# Minibinder variants against Caldivirga carbon monoxide dehydrogenase

The target was carbon monoxide dehydrogenase from Caldivirga.

Target sequence: MKLSGQKAWGGEVNLGNLWQLIEGNTLTLVKCVPDTSDIRQIGPQEFEFKIMVQMGPVRGTFNSRVKITSIDRDTGKVTMTLNSKGPGAVMDASITAIIGESGVTYDADVKLTGLLAAVGERIIRNYIDGKLNEFLNNLVKLAKTGQC

Starting binder sequence: SVGMKRKRALNLVEEIKRLIEQEKRERGTDERLELIEKVLYDLEQAVKKENSEKKLDNYYFRLQMLKEIFFLYAAE

Backbone model:
């Protein structure tokens, strides 16, 4: 399935500080992802974590791995892969984000199996949309205060 | 026990099969119902050969979620 959209920043964002975090302290950004625990850095720009999911009837702990595959501050472009496994479900995503003054534009190719494939795209889109809003608000706080 | 946990999981498999058969009779099939059927089949095979109580509990939990997914599907 394809996920795409635009999200405005939920307040004034310090892009300079945000880019310093993206380029040099990505672990701090990953810690701001909602509902996560047991975050570990396993390589350059690569992290493992657990995330508690409740996506309609699909619920449980997902073991996740994210890898930032490119960072281009001049174009505002960040790419990443996400691989996540939960109770009877797998999600693999390839994500492109364009980070600008007004917000973030994103495009993702998502492969789903098991219970996630069966639950339907509408439920998945709604869940991701809400979690992305939470995350972007956390990034605004992080870039301003150093804490989400 | 393993036997009791397997039995309740297989009972839930049969319940979901009946629900799917009723849905097919009323509204036919589509790609999403076929995915639900595939997940059910895979869970049934796993339950039949599993000897761990913990894994049987996990399969039962996945079957409960699959039943809820079916009802969301049927309500659309």
């Amino acid at each position: 399935m394809k996920l795409s959209g635009q999200k405005a920043w939920g307040g004034e964002v310090n892009l300079g500080n945000l880019w310093q975090l993206i380029e040099g302290n990505t672990l701090t950004l990953v810690k701001c992802v909602p509902d996560t625990s047991d975050i570990r850095q396993i390589g350059p720009q690569e992290f493992e974590f657990k995330i508690m999911v409740q996506m309609g009837p699909v619920r449980g702990t997902f073991n996740s791995r994210v890898k930032i595959t490119s960072i281009d501050r001049d174009t505002g472009k960040v790419t990443m892969t996400l691989n996540s496994k939960g109770p009877g479900a797998v999600m693999d995503a390839s994500i492109t984000a364009i980070i600008g003054e007004s917000g973030v534009t994103y495009d993702a190719d998502v492969k789903l199996t098991g219970l996630l494939a069966a639950v339907g795209e509408r439920i998945i889109r709604n869940y991701i949309d809400g979690k992305l809003n939470e995350f972007l608000n956390n990034l605004v706080k992080l870039a301003k205060t150093g804490q989400c | 026990s393993v036997g009791m946990k397997r039995k309740r999981a297989l009972n839930l498999v049969e319940e979901i099969k009946r629900l799917i058969e009723q849905e097919k009779r009323e509204r036919g099939t589509d790609e999403r119902l076929e995915l639900i059927e595939k997940v059910l089949y895979d869970l049934e095979q796993a339950v039949k050969k599993e000897n761990s109580e913990k894994k049987l509990d996990n399969y039962y939990f996945r079957l409960q979620m699959l039943k809820e997914i079916f009802f969301l599907y049927a309500a659309e």

Every structure and binding effect below was computed rather than measured, so read each as a prediction.

## 1. Leu35Pro + Arg62Asn + Glu68Arg + Glu76Asp

The predicted effect of Leu35Pro + Arg62Asn + Glu68Arg + Glu76Asp on binding was strongly unfavorable, and the starting design was kept. Beforehand, binder Glu68 and Glu76 formed salt bridges with target Arg59 and Arg122, respectively. The variant could not be placed reliably. Proline may have disrupted binder helix 2, and Arg68 may have repelled target Arg59, but neither mutation was tested alone.

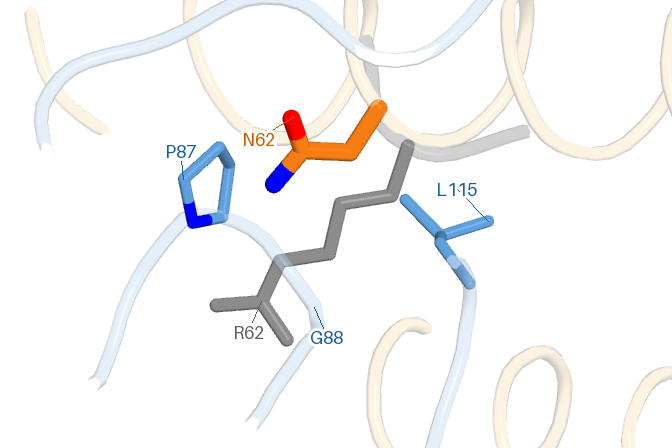
Arg62Asn, with the old side chain in gray, the new one in orange, and target Pro87, Gly88 and Leu115 in blue. The close-ups each come from a single predicted structure, whose polar contacts are dashed; the description keeps to bonds found in a majority of the models.

## 2. Arg62Lys

The model suggested that Arg62Lys left affinity lower than before, and it was dropped. At this position in binder helix 3, lysine met target Pro87, Gly88 and Leu115, just as arginine had. The contacts did not explain the loss, but preserving the positive charge was evidently not enough.

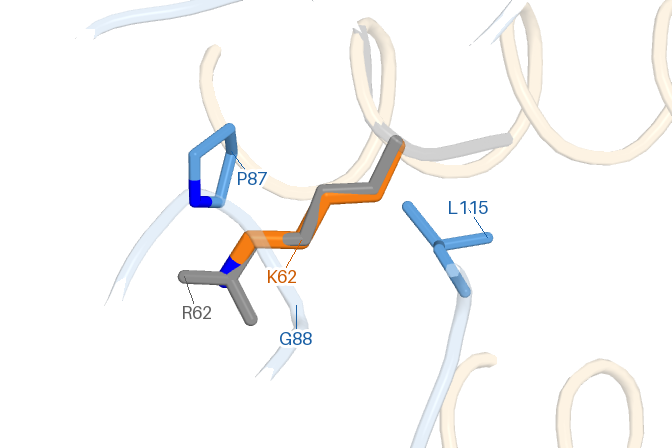
Arg62Lys beside target Pro87, Gly88 and Leu115.

## 3. Met4Glu + Leu35Lys

Our model suggested that Met4Glu + Leu35Lys enhanced recognition of the target, making this the best design so far. In binder helix 2, Leu35 had only grazed target Ala117, whereas lysine rested against it, perhaps through the hydrocarbon part of its side chain. Position 4, in helix 1, had no lasting target contact before or after. Either mutation could have been responsible.

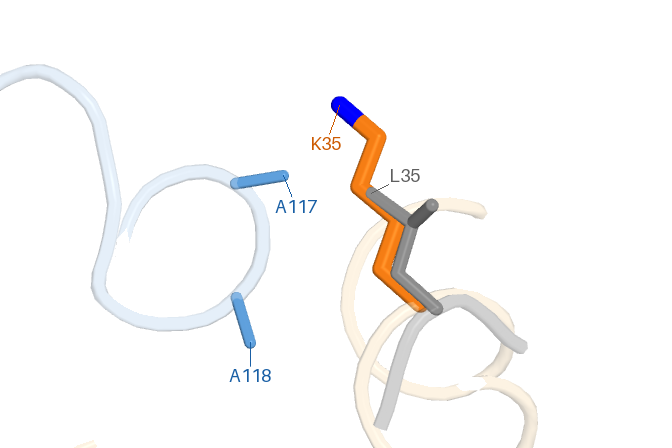
Leu35Lys beside target Ala117 and Ala118.

## 4. Arg62Gln

The takeaway for Arg62Gln was that predicted binding improved, and the mutation was carried forward. Glutamine kept the contacts with target Pro87, Gly88 and Leu115, while binder Met65 lost touch with Pro87. A neutral side chain of medium length may have suited this uncharged patch better than arginine or lysine, whose charges are costly to shield from water.

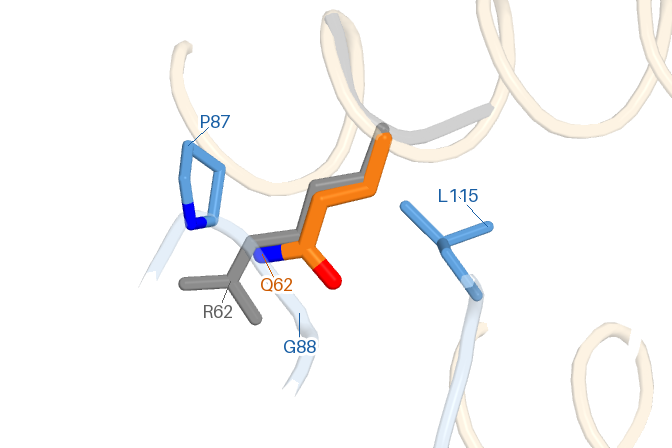
Arg62Gln with target Pro87, Gly88 and Leu115.

## 5. Ile36Gln + Met65Glu + Leu66Phe + Glu76Asp

Under Ile36Gln + Met65Glu + Leu66Phe + Glu76Asp, modeled binding was far worse, and the variant was set aside. Binder Met65 had spanned target Pro57, Val58, Arg59 and Leu115, but glutamate reached only Leu115. Binder Phe61 also lost target Arg59, and Gln62 lost target Pro87 and Gly88.

New hydrogen bonds from binder Gln36 and Tyr73 to the target backbone did not compensate, nor did Phe66 reaching target Ala118. Asp76 preserved the salt bridge. A charge at the largely nonpolar site of Met65 was one plausible cause, though it was not isolated.

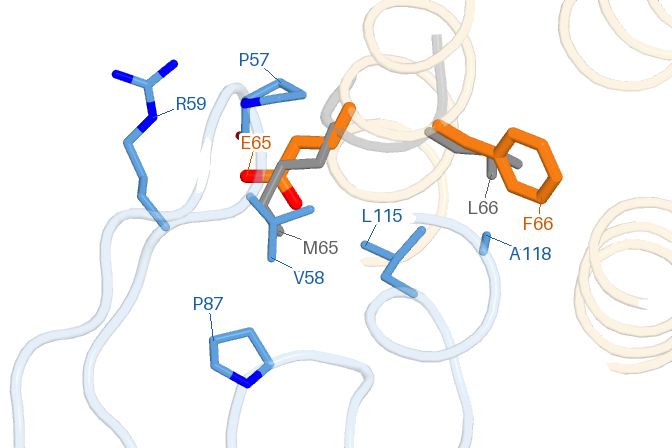
Met65Glu + Leu66Phe with target Pro57, Val58, Arg59, Pro87, Leu115 and Ala118.

## 6. Ile69Lys

The prediction for Ile69Lys put its effect on binding as highly unfavorable, so isoleucine stayed. From binder helix 3, Ile69 had nestled among target Pro57, Leu115, Ala118 and Val119. With lysine, no dependable binding arrangement emerged, probably because this hydrophobic cluster offered nothing to offset a buried charge.

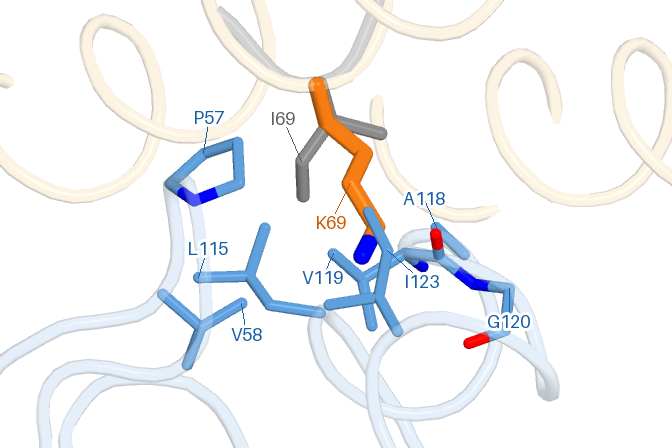
Ile69Lys, overlaid on the earlier design's pose, with target Pro57, Val58, Leu115, Ala118, Val119 and Ile123.

## 7. Val39Ile

The model suggested that Val39Ile left affinity about where it was, and the mutation was not adopted. Valine in binder helix 2 lay against target Gly114, and the larger isoleucine also reached Leu115. The added nonpolar contact brought no clear benefit by itself.

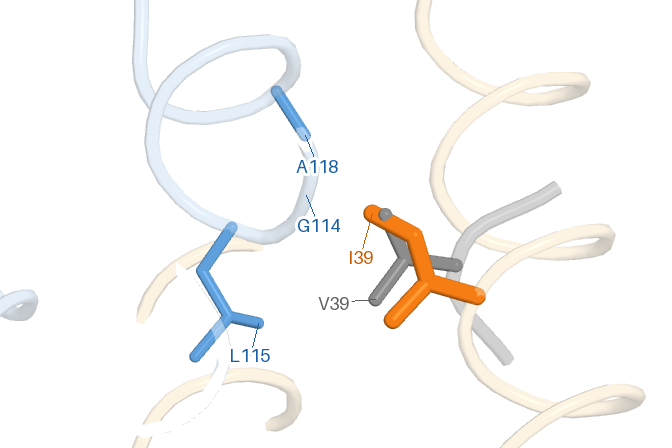
Val39Ile near target Gly114, Leu115 and Ala118.

## 8. Asp30Ser + Lys35Leu + Val39Ile + Leu40Asn

Our model indicated that Asp30Ser + Lys35Leu + Val39Ile + Leu40Asn enhanced target recognition, and this became the best design so far. Binder Lys35 had by then only skimmed target Ala117 and Ala118, while the restored leucine settled against both. Ile39 again touched target Gly114 and Leu115. Binder positions 30, in a loop, and 40, in helix 2, made no persistent target contact in either form.

A closer nonpolar fit may have helped. However, Val39Ile alone had been neutral and an earlier improvement had included removing Leu35, so indirect effects of the other mutations remained possible.

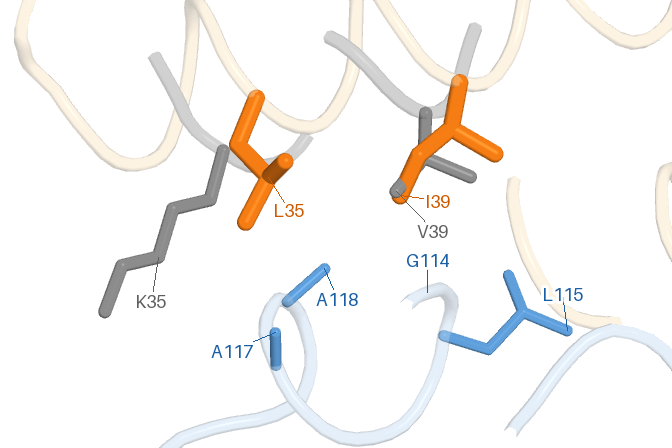
Val39Ile + Lys35Leu with target Gly114, Leu115, Ala117 and Ala118.

## 9. Leu66Phe

For Leu66Phe, the takeaway was that predicted binding deteriorated sharply, and leucine was retained. The ring on binder helix 3 still touched target Leu115, but binder Ile39 and Gln62 both lost that residue. The bulkier side chain probably crowded its neighbors away, and it may also have contributed to the decline in variant 5.

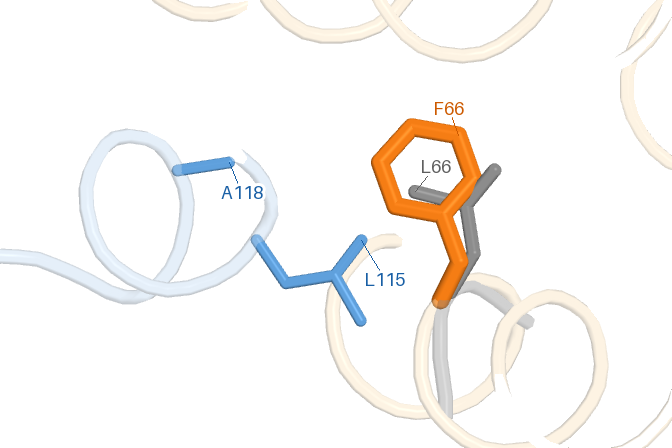
Leu66Phe beside target Leu115 and Ala118.

## 10. Met65Asp + Leu72Lys

Under Met65Asp + Leu72Lys, computed binding was much worse, and the pair was discarded. Binder Met65 had covered target Pro57, Val58, Arg59 and Leu115, and Leu72 had leaned on Pro57. The variant gave no trustworthy complex. Both mutations put charges where helix 3 had made hydrophobic contacts, a likely cause, although their shares could not be separated.

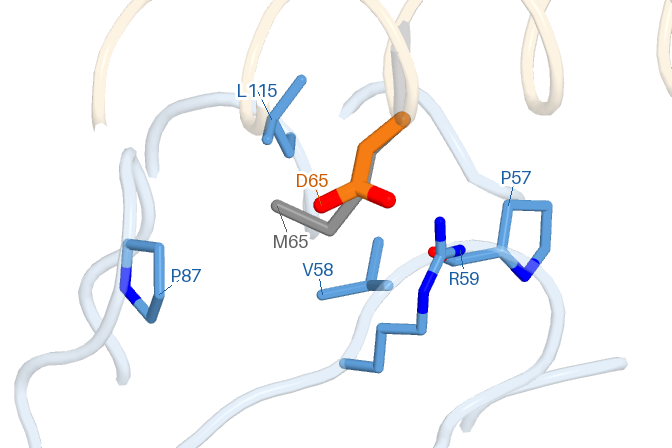
Met65Asp, overlaid on the earlier design's pose, with target Pro57, Val58, Arg59, Pro87 and Leu115.

## 11. Glu4Met + Phe71Leu

The predicted effect of Glu4Met + Phe71Leu on binding was essentially null, and the best design so far was unchanged. Neither binder position engaged the target consistently, before or after. Since this pair restored Met4, it hinted that glutamate there mattered little.

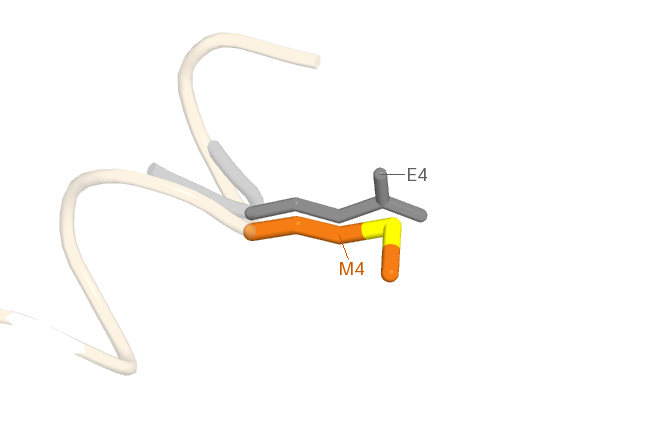
Glu4Met, with no target residue near enough to be drawn.

## 12. Gln62Ser

According to the model, Gln62Ser left affinity lower than before, so glutamine stayed. Serine only brushed target Pro87, Gly88 and Leu115, against which glutamine had fitted. Binder Met65 regained target Pro87 without making up the difference. Being neutral was apparently insufficient here, as the side chain also seemed to need enough length to reach the patch.

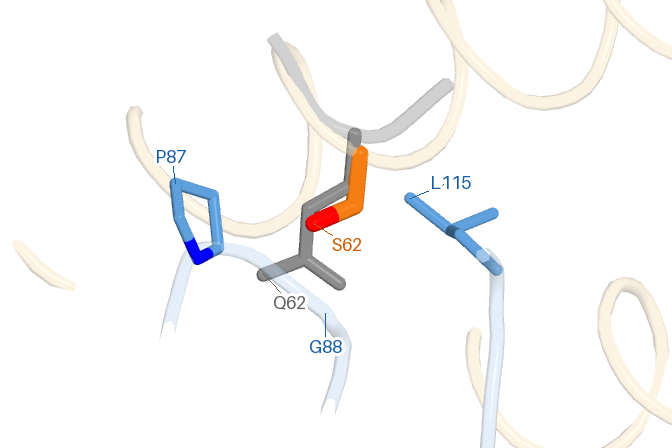
Gln62Ser near target Pro87, Gly88 and Leu115.

## 13. Arg32Leu

Our model suggested that Arg32Leu hindered recognition of the target, and it was not kept. Arg32, in binder helix 2, had hydrogen-bonded to the backbone of target Ala118 and Val119. Leucine lay against Ala118, but its side chain cannot form hydrogen bonds, which likely accounted for the loss.

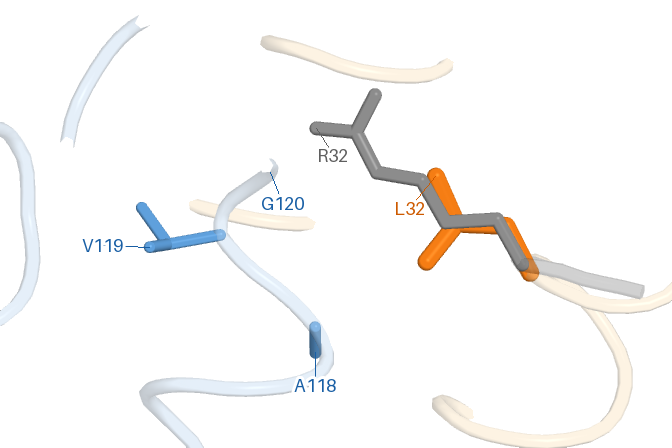
Arg32Leu beside target Ala118, Val119 and Gly120.

## 14. Leu35Tyr + Met65Tyr

The takeaway for Leu35Tyr + Met65Tyr was a steep deterioration in predicted binding, and neither was carried forward. Binder Tyr35 gained a hydrogen bond to the backbone of target Gly114 and kept Ala117, but gave up Ala118. Tyr65 retained methionine's partners, yet neighboring binder Phe61 lost target Arg59 and Pro87. One or both rings may have been too bulky for the surrounding fit.

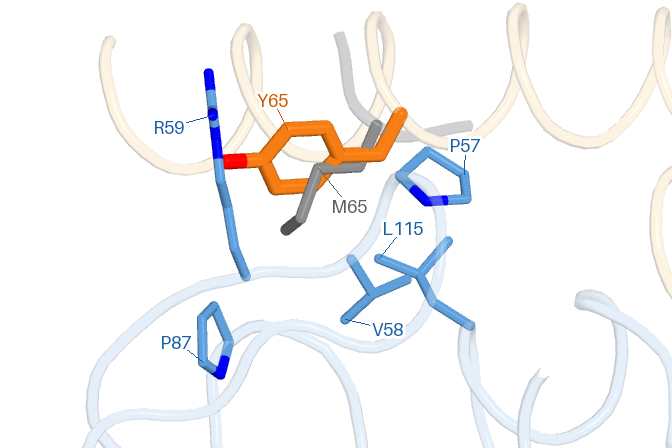
Met65Tyr with target Pro57, Val58, Arg59, Pro87 and Leu115.

## 15. Arg32Gln + Leu72Ile

Under Arg32Gln + Leu72Ile, modeled binding was largely unaffected, and the best design so far stood. Binder Gln32 kept the hydrogen bond to the backbone of target Ala118, though not Val119. Ile72 stayed on target Pro57 and added Ile123. Unlike leucine, glutamine may have preserved enough of arginine's role, or the new Ile72 contact may have offset a loss.

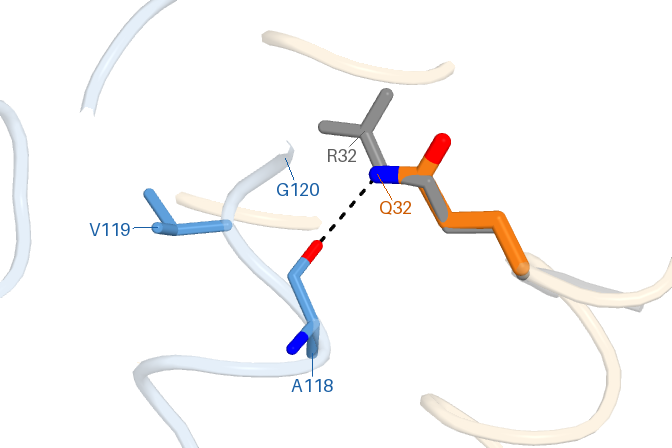
Arg32Gln beside target Ala118, Val119 and Gly120.

## 16. Leu35Phe + Ile36Val + Ile39Tyr + Phe61Leu

The computed effect of Leu35Phe + Ile36Val + Ile39Tyr + Phe61Leu on binding was strongly unfavorable, and the variant was dropped. Binder Phe35 traded target Ala117 for Leu115, Tyr39 lost target Gly114, and Val36 lacked isoleucine's faint contact with target Ala118. Leu61 kept phenylalanine's partners.

Elsewhere, binder Arg32 lost its hydrogen bonds to the target backbone and Leu66 lost target Leu115. New contacts from binder Met65 and Tyr73 did not compensate. The larger rings may have displaced helix 2, but no single mutation could be blamed.

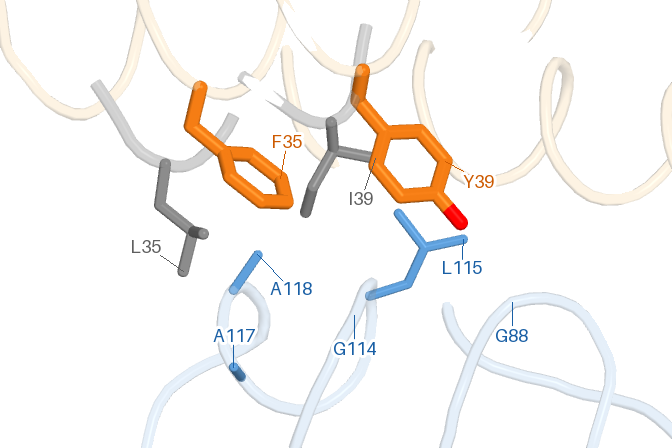
Leu35Phe + Ile39Tyr with target Gly88, Gly114, Leu115, Ala117 and Ala118.

## Final design and what the predictions favored

Variant 8 was the best overall, with predicted binding far better than the start and a confidently modeled interface. It differed from the start by Met4Glu + Asp30Ser + Val39Ile + Leu40Asn + Arg62Gln.

Final binder sequence: SVGEKRKRALNLVEEIKRLIEQEKRERGTSERLELIEKINYDLEQAVKKENSEKKLDNYYFQLQMLKEIFFLYAAE

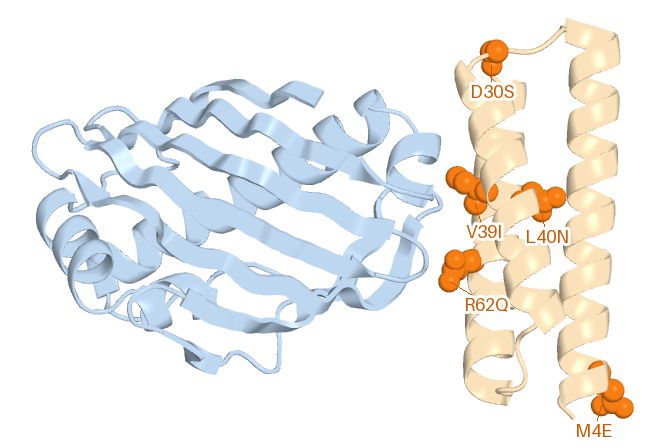
The whole final complex, with the target in pale blue, the binder in pale orange and side chains that differ from the start as orange spheres.

The predictions favored an aliphatic face on binder helices 2 and 3, covering target Pro57 and the stretch from Gly114 to Val119. Binder Met65, Leu66 and Ile69 formed its center, with single mutations supporting the roles of the last two. Leu35, valine or isoleucine at 39, and Leu72 extended it, alongside the aromatic Phe61.

Around that face, they favored specific polar side chains. At binder position 62, glutamine outperformed arginine, lysine and serine. Position 32 appeared to need a hydrogen-bond donor for the backbone of target Ala118. Binder Glu68 kept its salt bridge with target Arg59, although its contribution was never isolated.

The changes to avoid were a charge at binder position 69 and an aromatic ring at 66. On the weaker evidence of combined mutations, the predictions also disfavored charges at 65 or 72, aromatic rings at 35, 39 or 65, and proline within helix 2.